# Covering the Strand Face of a MoaD/ThiS Family Protein

The target is a MoaD/ThiS family protein from a Bacillota bacterium, and the surface to be covered is mostly greasy. Phenylalanine, isoleucine, leucine and proline side chains on its strands form the middle. Around them lie an arginine on a helix, a nearby lysine, and loops that include a run of small nonpolar residues near the chain's end. The binder is a 71-residue minibinder that lays two helices across this surface.

Target sequence: MKVKFFASIRDCAGVKEDTVAFSGTVGELLQFLSKRYGDSFRKAVLAGDQVSDRVIILVNGRNIVHLAGTDTVLGEEDEVSIFPVVAGG

Starting binder sequence: QSERRRLLEEMMESLAEILEDADEDEIEEIIAAYVSLFRQNGFTIEEIKEEAKKYPELYEILKEYLEELEQ

Predicted structure:
């Protein structure tokens, strides 16, 4: 699975993209990535167990609000992109 | 209404900033993400175009994308 990070999310992750062996939900992916990148990343992408309303997440180019949100199922061939809602604020 | 408009201004500024550093193959995905965000927040295509005009290069890219959505 390829995960791409943009703007302030890229700053929190320290890389532009990561390739991970993962399958599960978007929420589970964000928990996994939060353990990898640390608490600043976690606070940027998660609100408790849910995807934060401060980020936009695309799965294969589609916003997860049009899928199953946090419960959207991911496979190893999927591409996930994470953007901040606002860059500076 | 000023708080609503300020949100659009902040999101559009973010889009413009992200595009400045984007690779050419990232542009379509970035545009799709932020247009999805604008529509989710209830902004009309007209409102999006008016704000995008503050950023001429962004406006040319975004205008083409928005015209496809109007079909």
């Amino acid at each position: 699975m390829k995960v791409k990070f943009f703007a302030s999310i890229r700053d929190c992750a320290g890389v532009k993209e990561d390739t991970v062996a993962f399958s599960g939900t978007v929420g589970e992916l964000l928990q996994f990535l939060s353990k990898r990148y640390g608490d600043s990343f976690r606070k940027a992408v998660l609100a408790g167990d849910q995807v934060s309303d401060r980020v936009i997440i695309l799965v294969n180019g589609r916003n997860i609000v049009h899928l199953a949100g946090t419960d959207t199922v991911l496979g190893e061939e999927d591409e996930v992109s994470i953007f901040p809602v606002v860059a500076g604020g | 209404q000023s708080e609503r408009r300020r949100l659009l201004e902040e999101m559009m500024e973010s889009l413009a900033e992200i595009l400045e550093d984007a690779d050419e193959d990232e542009i379509e995905e970035i545009i799709a993400a932020y247009v999805s965000l604008f529509r989710q927040n209830g902004f009309t295509i007209e409102e999006i175009k008016e704000e995008a005009k503050k950023y001429p290069e962004l406006y040319e890219i975004l205008k083409e994308y928005l015209e496809e959505l109007e079909q």

Structures and outcomes alike were computed by models; none was measured in a laboratory.

In the starting model, binder helix 1 ran along target residues V85, V86 and A87, with I18 reaching A7. Binder helix 2 crossed target residues F6, I56, L58 and F83. Each step below swapped one or more binder residues in the baseline, the best design so far.

## Helix 2 over the greasy strands

Step 1 swapped M to R at position 11, E to F at position 29 and L to I at position 37. Together they were predicted to be severely damaging, and the baseline stayed as it was. Before the swaps, M11 packed on target V85, L37 lay against I56 and V85, and E29 paired with K4, hydrogen-bonded to S81 and touched F83. Afterwards the model could not place the binder reliably, so no new contacts can be read. A charged arginine probably suited the nonpolar surface near V85 poorly, but the three swaps cannot be separated.

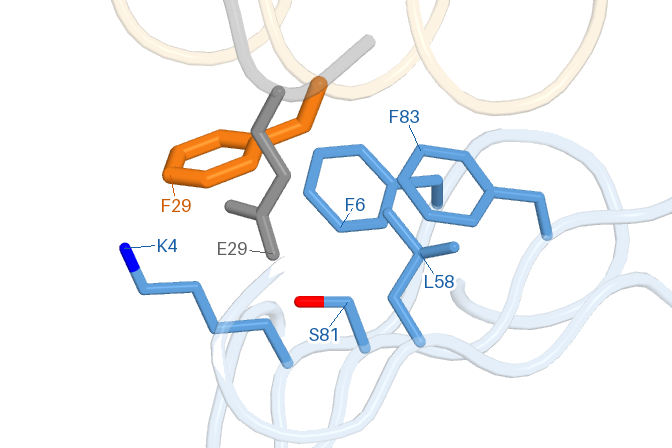
E to F at binder position 29, with the old side chain in gray, the new one in orange and target residues K4, F6, L58, S81 and F83 in blue. Here and below, any dashes link polar atoms that lie close in one sampled model; some don't hold up in repeat predictions, and the text doesn't count them.

Step 2 swapped A to K at position 33 and Y to L at position 34. The modelled interface deteriorated greatly, and neither swap was kept. A33 had nestled against target I56, L58 and F83. Y34 had packed on I56 and F83 while its side chain hydrogen-bonded to the backbone of P84. The binder settled in a different pose, where neither new residue held a lasting contact. Lysine's charge was likely a poor match for that greasy pocket, though the pair leaves the blame shared.

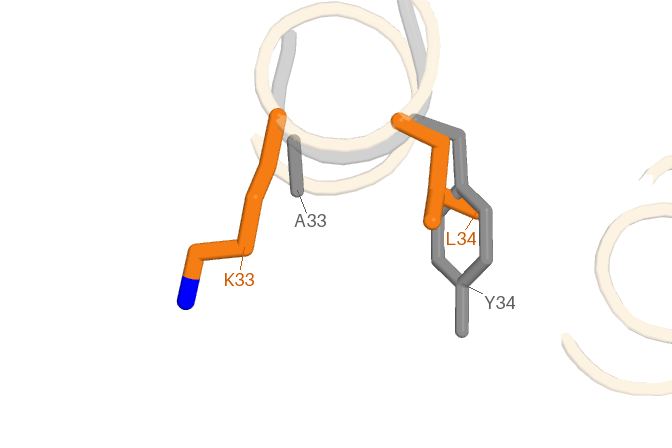
Y to L at position 34 and A to K at position 33, with the old binder laid onto the new pose and no target residue close enough to be drawn.

Step 3 swapped Y to I at position 34, alone. This was predicted to be very harmful, so Y34 remained in the baseline. Isoleucine still touched target F83, but the packing on I56 and the hydrogen bond to the backbone of P84 were gone, and the pose shifted. The likely reason is that isoleucine is greasy enough for F83 but has no polar group to replace tyrosine's hydroxyl.

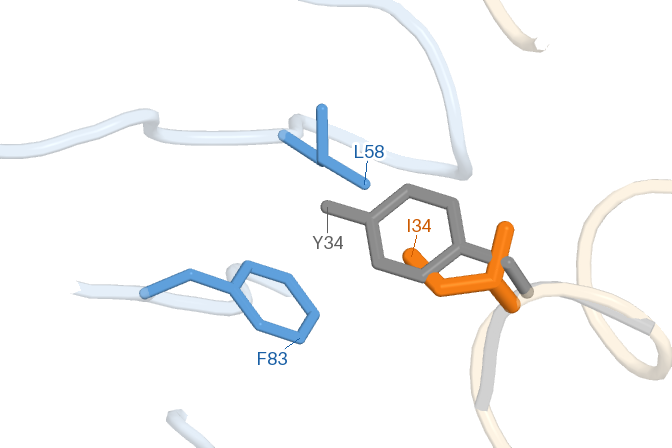
Y to I at position 34, with the old binder laid onto the new pose and target residues L58 and F83 drawn.

Step 4 swapped E to L at position 29 and Q to A at position 40. The pair was predicted to be advantageous, and both swaps entered the baseline. E29 gave up its salt bridge to target K4 and its hydrogen bond to S81; L29 instead packed on F6, L58 and F83. At position 40, alanine lost glutamine's contact with V65. Leucine's nonpolar side chain plausibly suited the greasy strands better than a charged one, but no step tested either swap alone.

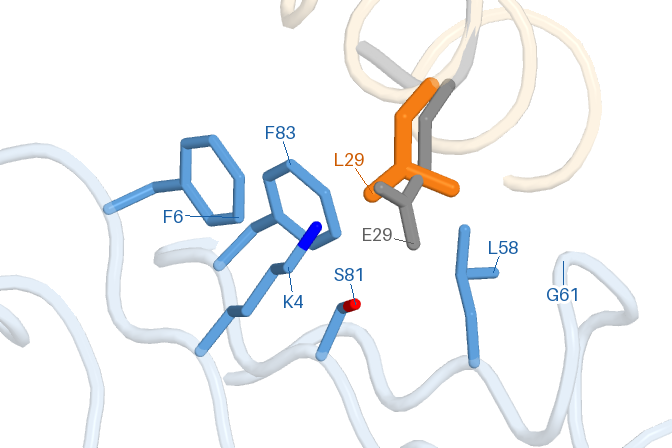
E to L at position 29, with target residues K4, F6, L58, G61, S81 and F83 drawn.

## The charged edge and the F6–F83 patch

Step 5 swapped E to N at position 10, E to Y at position 26 and S to H at position 36. The predicted effect was strongly negative, and the baseline did not change. E10 had only grazed target V86, but E26 had packed on F6 and formed a salt bridge with R10, and S36 had hydrogen-bonded to N63. The new binder had no trustworthy placement. Tyrosine has no negative charge to offer R10, which may have contributed, but the trio hides each swap's share.

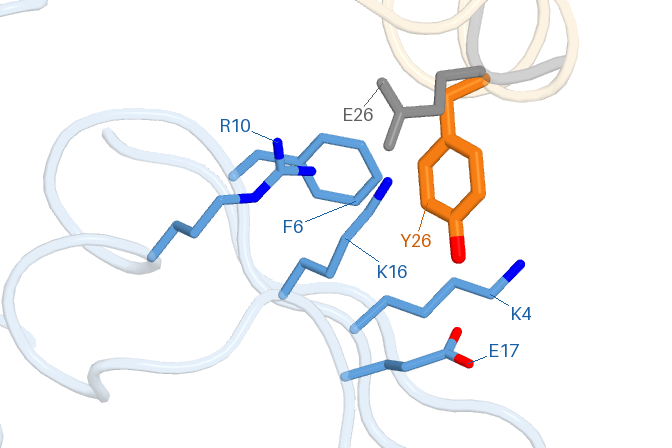
E to Y at position 26, with the variant laid onto the earlier design's pose and target residues K4, F6, R10, K16 and E17 drawn.

Step 6 swapped I to V at position 30. It was predicted to be tolerated, with no real change, and I30 stayed in the baseline. Both side chains packed on target F6 and F83. A salt bridge between binder D23 and target K16 disappeared from the model. Valine is smaller than isoleucine but equally nonpolar, which probably explains why the patch accepted either.

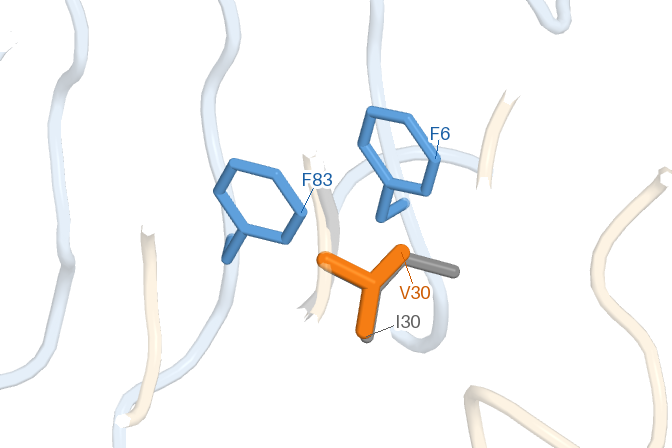
I to V at position 30, with target residues F6 and F83 drawn.

## Helix 1 along the nonpolar end

Step 7 swapped I to T at position 18. It was predicted to boost binding, and T18 joined the baseline. I18 had touched target A7; T18 touched both A7 and F6. Nearby, E13 came to rest on A87, and the side-chain hydrogen bond of S14 moved from the backbone of A87 to that of P84. A33 lost its contact with I56. The added contact with F6 may have helped, but these mixed changes do not fully explain the gain.

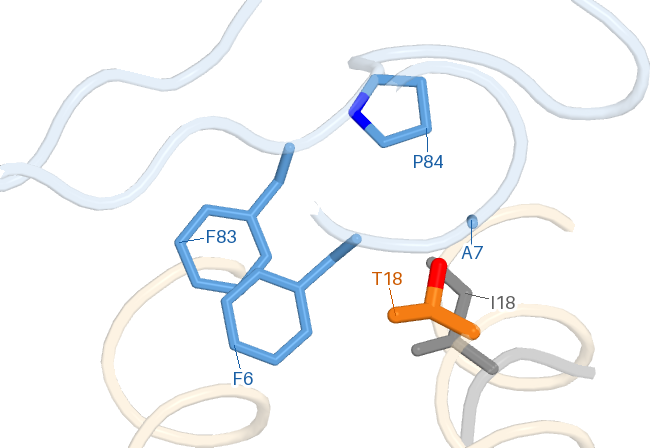
I to T at position 18, with target residues F6, A7, F83 and P84 drawn.

Step 8 swapped E to G at position 13. This was predicted to be harmful, and E13 was retained. Glycine lost the packing on target A87, while the hydrogen bond from S14 returned to the backbone of A87. Glycine has no side chain and tends to loosen a helix, so weaker support for helix 1 is a reasonable inference.

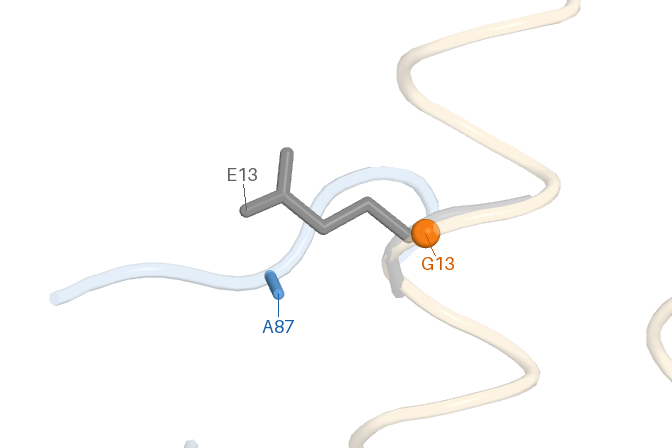
E to G at position 13, with target residue A87 drawn.

Step 9 swapped S to V at position 14 and A to E at position 33. The modelled interface deteriorated severely, and neither swap was carried forward. S14 had hydrogen-bonded to the backbone of target P84 and packed on V86 and A87, while A33 had sat against L58 and F83. In a different pose, V14 met F6 and F83, and E33 paired with R62 and touched H66. A charge at position 33 probably fitted poorly beside L58 and F83, though the effect of V14 cannot be separated.

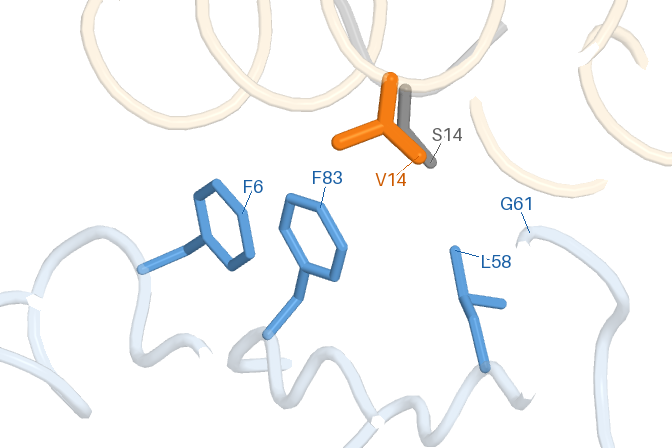
S to V at position 14, with the old binder laid onto the new pose and target residues F6, L58, G61 and F83 drawn.

Step 10 swapped M to E at position 11. It was predicted to diminish binding greatly, and M11 stayed. On paper the glutamate looked well connected: it packed on target V85, V86 and A87 and hydrogen-bonded to the backbone of V86 and A87. Yet S14 lost its hydrogen bond to P84 and its packing on V86, and E13 left A87. A likely cost was placing a negative charge on a nonpolar surface where methionine had been at home.

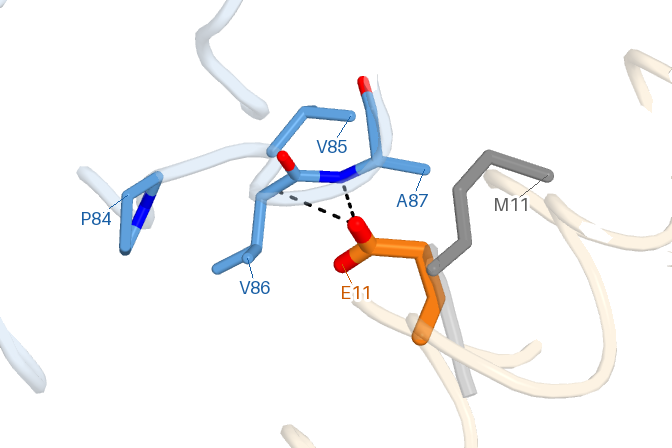
M to E at position 11, with target residues P84, V85, V86 and A87 drawn.

## The G61 loop and the outer side of helix 1

Step 11 swapped A to R at position 32. The predicted effect was neutral, and A32 remained. Alanine had made no lasting target contact; the longer arginine reached G61 and packed there. One contact at the edge was apparently too little to matter.

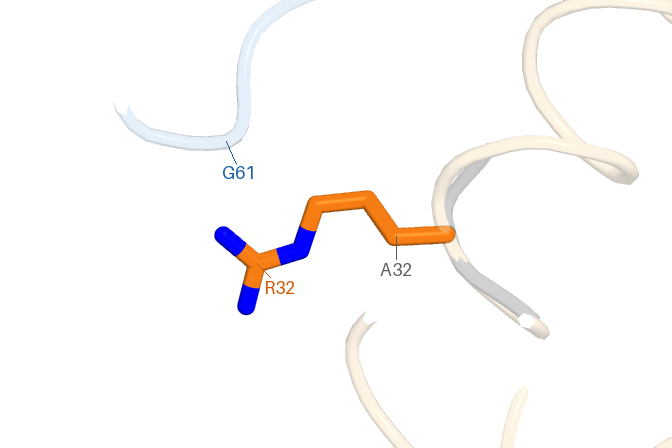
A to R at position 32, with target residue G61 drawn.

Step 12 swapped E to A at position 10. It was predicted to be harmless, neither better nor worse, so E10 stayed for the moment. Glutamate had only grazed target V85, V86 and A87, whereas alanine packed on V86. Small, nonpolar alanine suited that neighbor, but glutamate evidently cost little there.

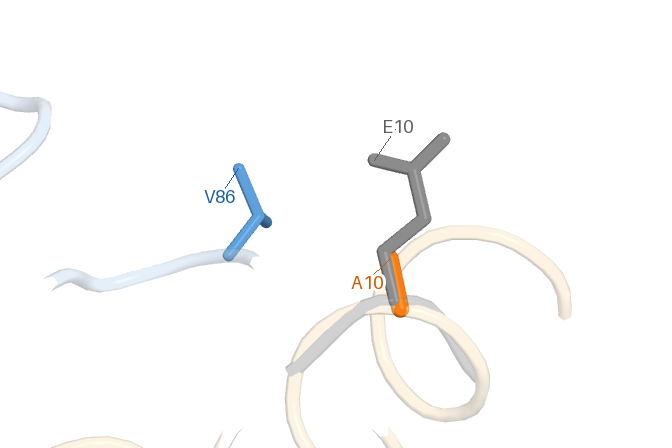
E to A at position 10, with target residue V86 drawn.

Step 13 swapped Q to S at position 1, E to A at position 10 and E to K at position 17. The set was predicted to be helpful, and all three swaps entered the baseline. A10 again packed on target V86, K17 kept the contact with A87 that E17 had made, and position 1 touched nothing before or after. E13 lost A87 and T18 lost F6. Since E to A at position 10 had changed little alone, the gain probably involved the other swaps or the combination; the contacts do not show how.

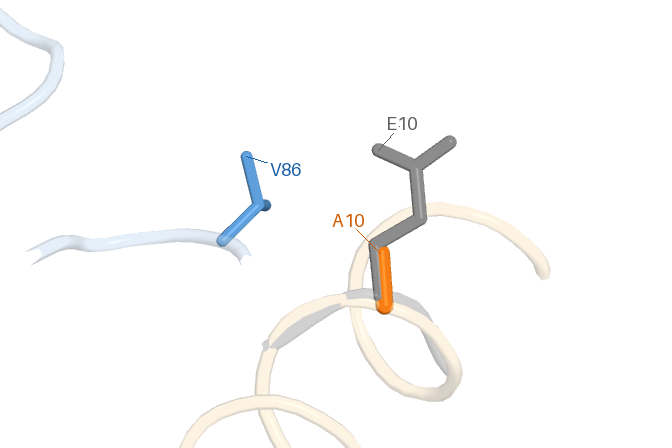
E to A at position 10, made within the three-swap set, with target residue V86 drawn.

## Both helices revisited

Step 14 swapped A to R at position 32 in the new baseline. It was again predicted to be tolerated without benefit, and A32 stayed. Arginine packed on target G61, and T18 regained F6. The edge of helix 2 seemed indifferent to the larger, charged side chain.

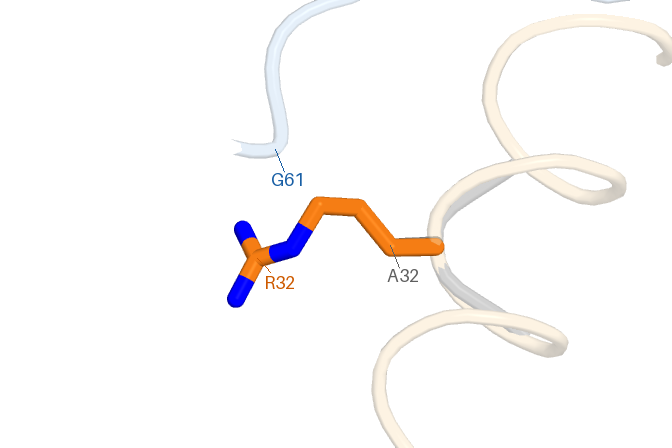
A to R at position 32 in the updated baseline, with target residue G61 drawn.

Step 15 swapped I to V at position 30. The modelled interface neither improved nor deteriorated appreciably, and I30 was kept. Valine preserved the contacts with target F6 and F83. T18 touched F6 again, and the backbone of D21 hydrogen-bonded to R10. As before, similar nonpolar side chains appeared interchangeable here.

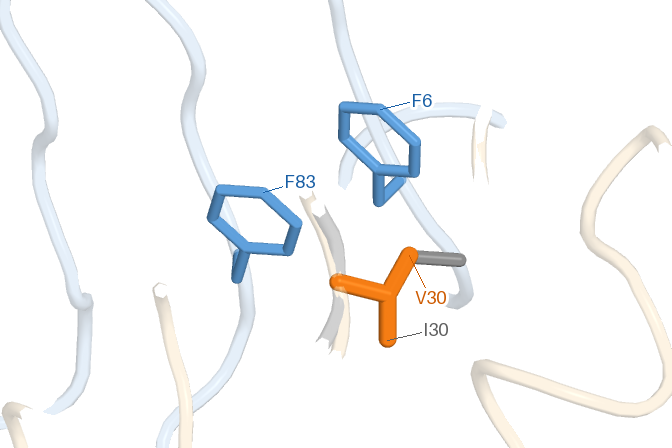
I to V at position 30 in the updated baseline, with target residues F6 and F83 drawn.

Step 16 swapped K to F at position 17. It was predicted to be harmless but no improvement, so K17 stayed. Lysine had packed on target A87; phenylalanine packed on A7 instead. T18 also reached F6, and D21 formed a salt bridge with R10. The aromatic ring found a nonpolar neighbor, which may be why losing A87 did no harm.

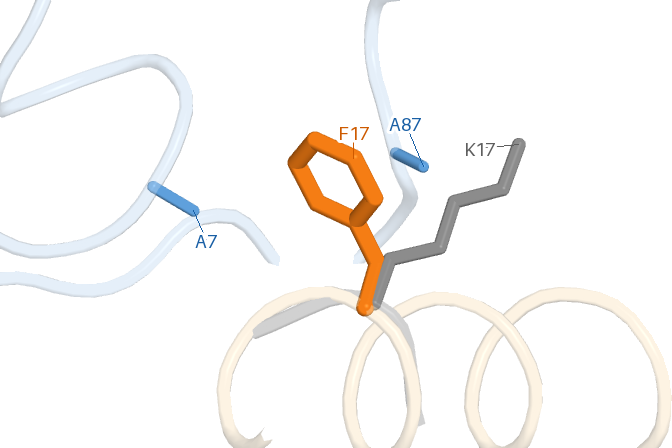
K to F at position 17, with target residues A7 and A87 drawn.

Step 17 swapped I to V at position 30 and A to R at position 32. The pair was predicted to have little effect, and neither was adopted. V30 still covered target F6 and F83, while the side chain of R32 hydrogen-bonded to the backbone of G61. T18 regained F6. The extra polar contact brought no visible advantage, consistent with a minor role for this edge.

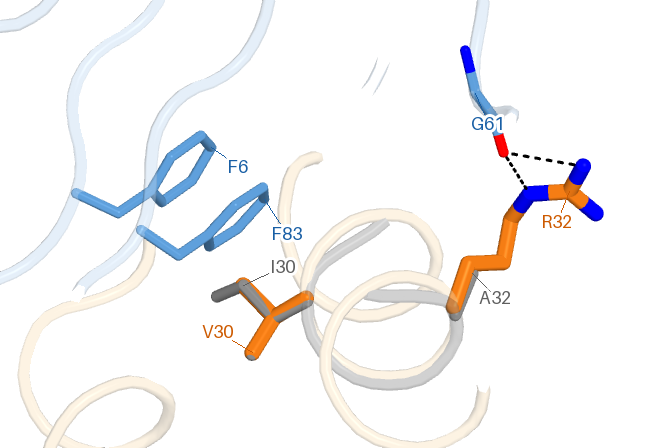
I to V at position 30 and A to R at position 32, with target residues F6, G61 and F83 drawn.

Step 18 swapped S to A at position 14, A to V at position 22 and I to V at position 30. Together they were predicted to be tolerated, and the baseline was unchanged. A14 lost serine's hydrogen bonds to the backbone of target P84 and V85 but still packed on V86. V22 gained packing on F6, and V30 kept F6 and F83. D21 made a backbone hydrogen bond to R10, while D23 lost its salt bridge with K16. New nonpolar contact may have offset the lost polar ones, though the set cannot prove it.

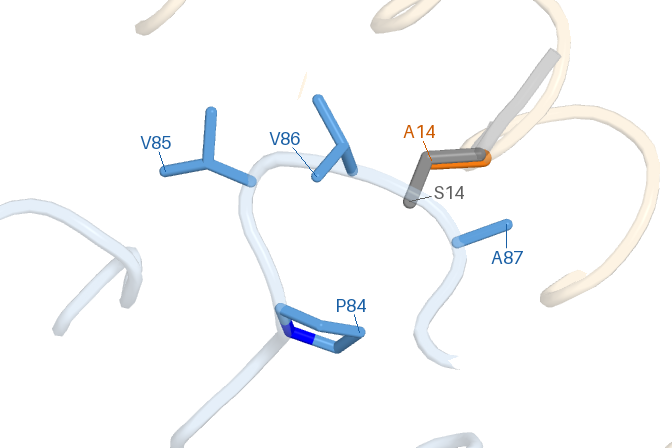
S to A at position 14, with target residues P84, V85, V86 and A87 drawn.

Step 19 swapped E to K at position 26, L to F at position 29 and I to V at position 30. The predicted effect was strongly negative, and none was kept. E26 had paired with target R10 and packed on F6, and L29 had covered F6, L58 and F83. The variant had no dependable pose. Valine at position 30 had been harmless elsewhere, so suspicion falls on the other two; lysine would place a positive charge near positively charged R10.

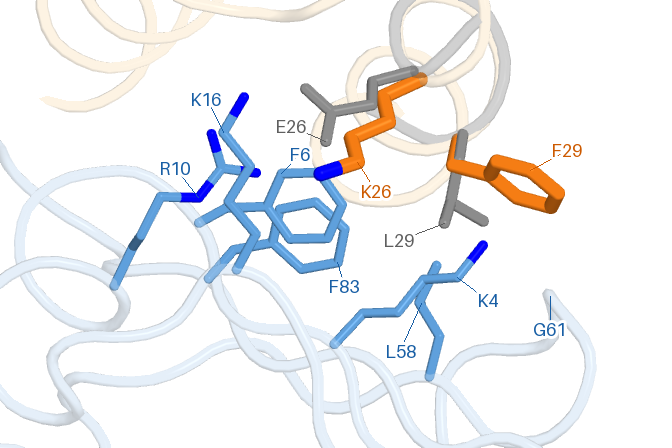
L to F at position 29 and E to K at position 26, with the variant laid onto the earlier design's pose and target residues K4, F6, R10, K16, L58, G61 and F83 drawn.

The overall best was the design from step 13, predicted to be far better than the start. It carried S1, A10, K17, T18, L29 and A40.

Final binder sequence: SSERRRLLEAMMESLAKTLEDADEDEIELIIAAYVSLFRANGFTIEEIKEEAKKYPELYEILKEYLEELEQ

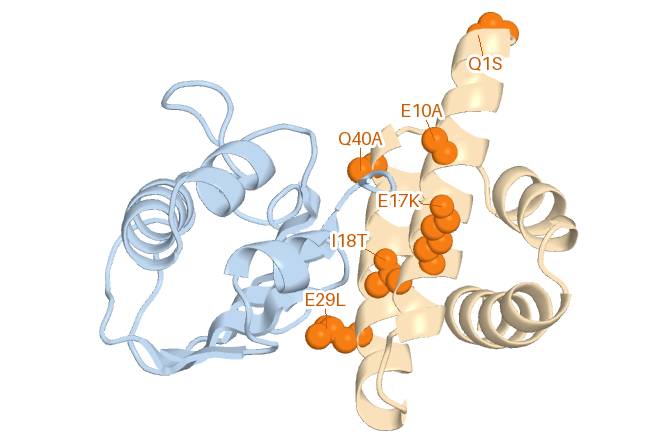
The whole final complex, with the target in pale blue, the binder in pale orange and the side chains that differ from the start as orange spheres.

## What this target wants from a binder

The predictions favored a nonpolar core with a few well-placed polar partners. On helix 2, Y34 mattered most clearly: alone, its change to isoleucine was very harmful, so an aromatic ring with a hydroxyl was favored against target I56, F83 and the backbone of P84. Position 33 favored small alanine, and both swaps that brought in a charge failed, though each had a companion. Leucine at position 29 and isoleucine or valine at position 30 suited F6 and F83. Glutamate at position 26 matched R10; its replacements failed only in groups, so that lesson is tentative.

On helix 1, position 11 favored methionine beside V85. Glutamate there was harmful alone, and arginine failed in a group. Threonine was preferred to isoleucine at position 18, and glycine was best avoided at position 13. Positions 10, 17 and 32 were more forgiving, as was position 14 when serine became alanine alongside other swaps. The main things to avoid were charges over the greasy center and the loss of Y34; extra contacts at the edge promised little by themselves.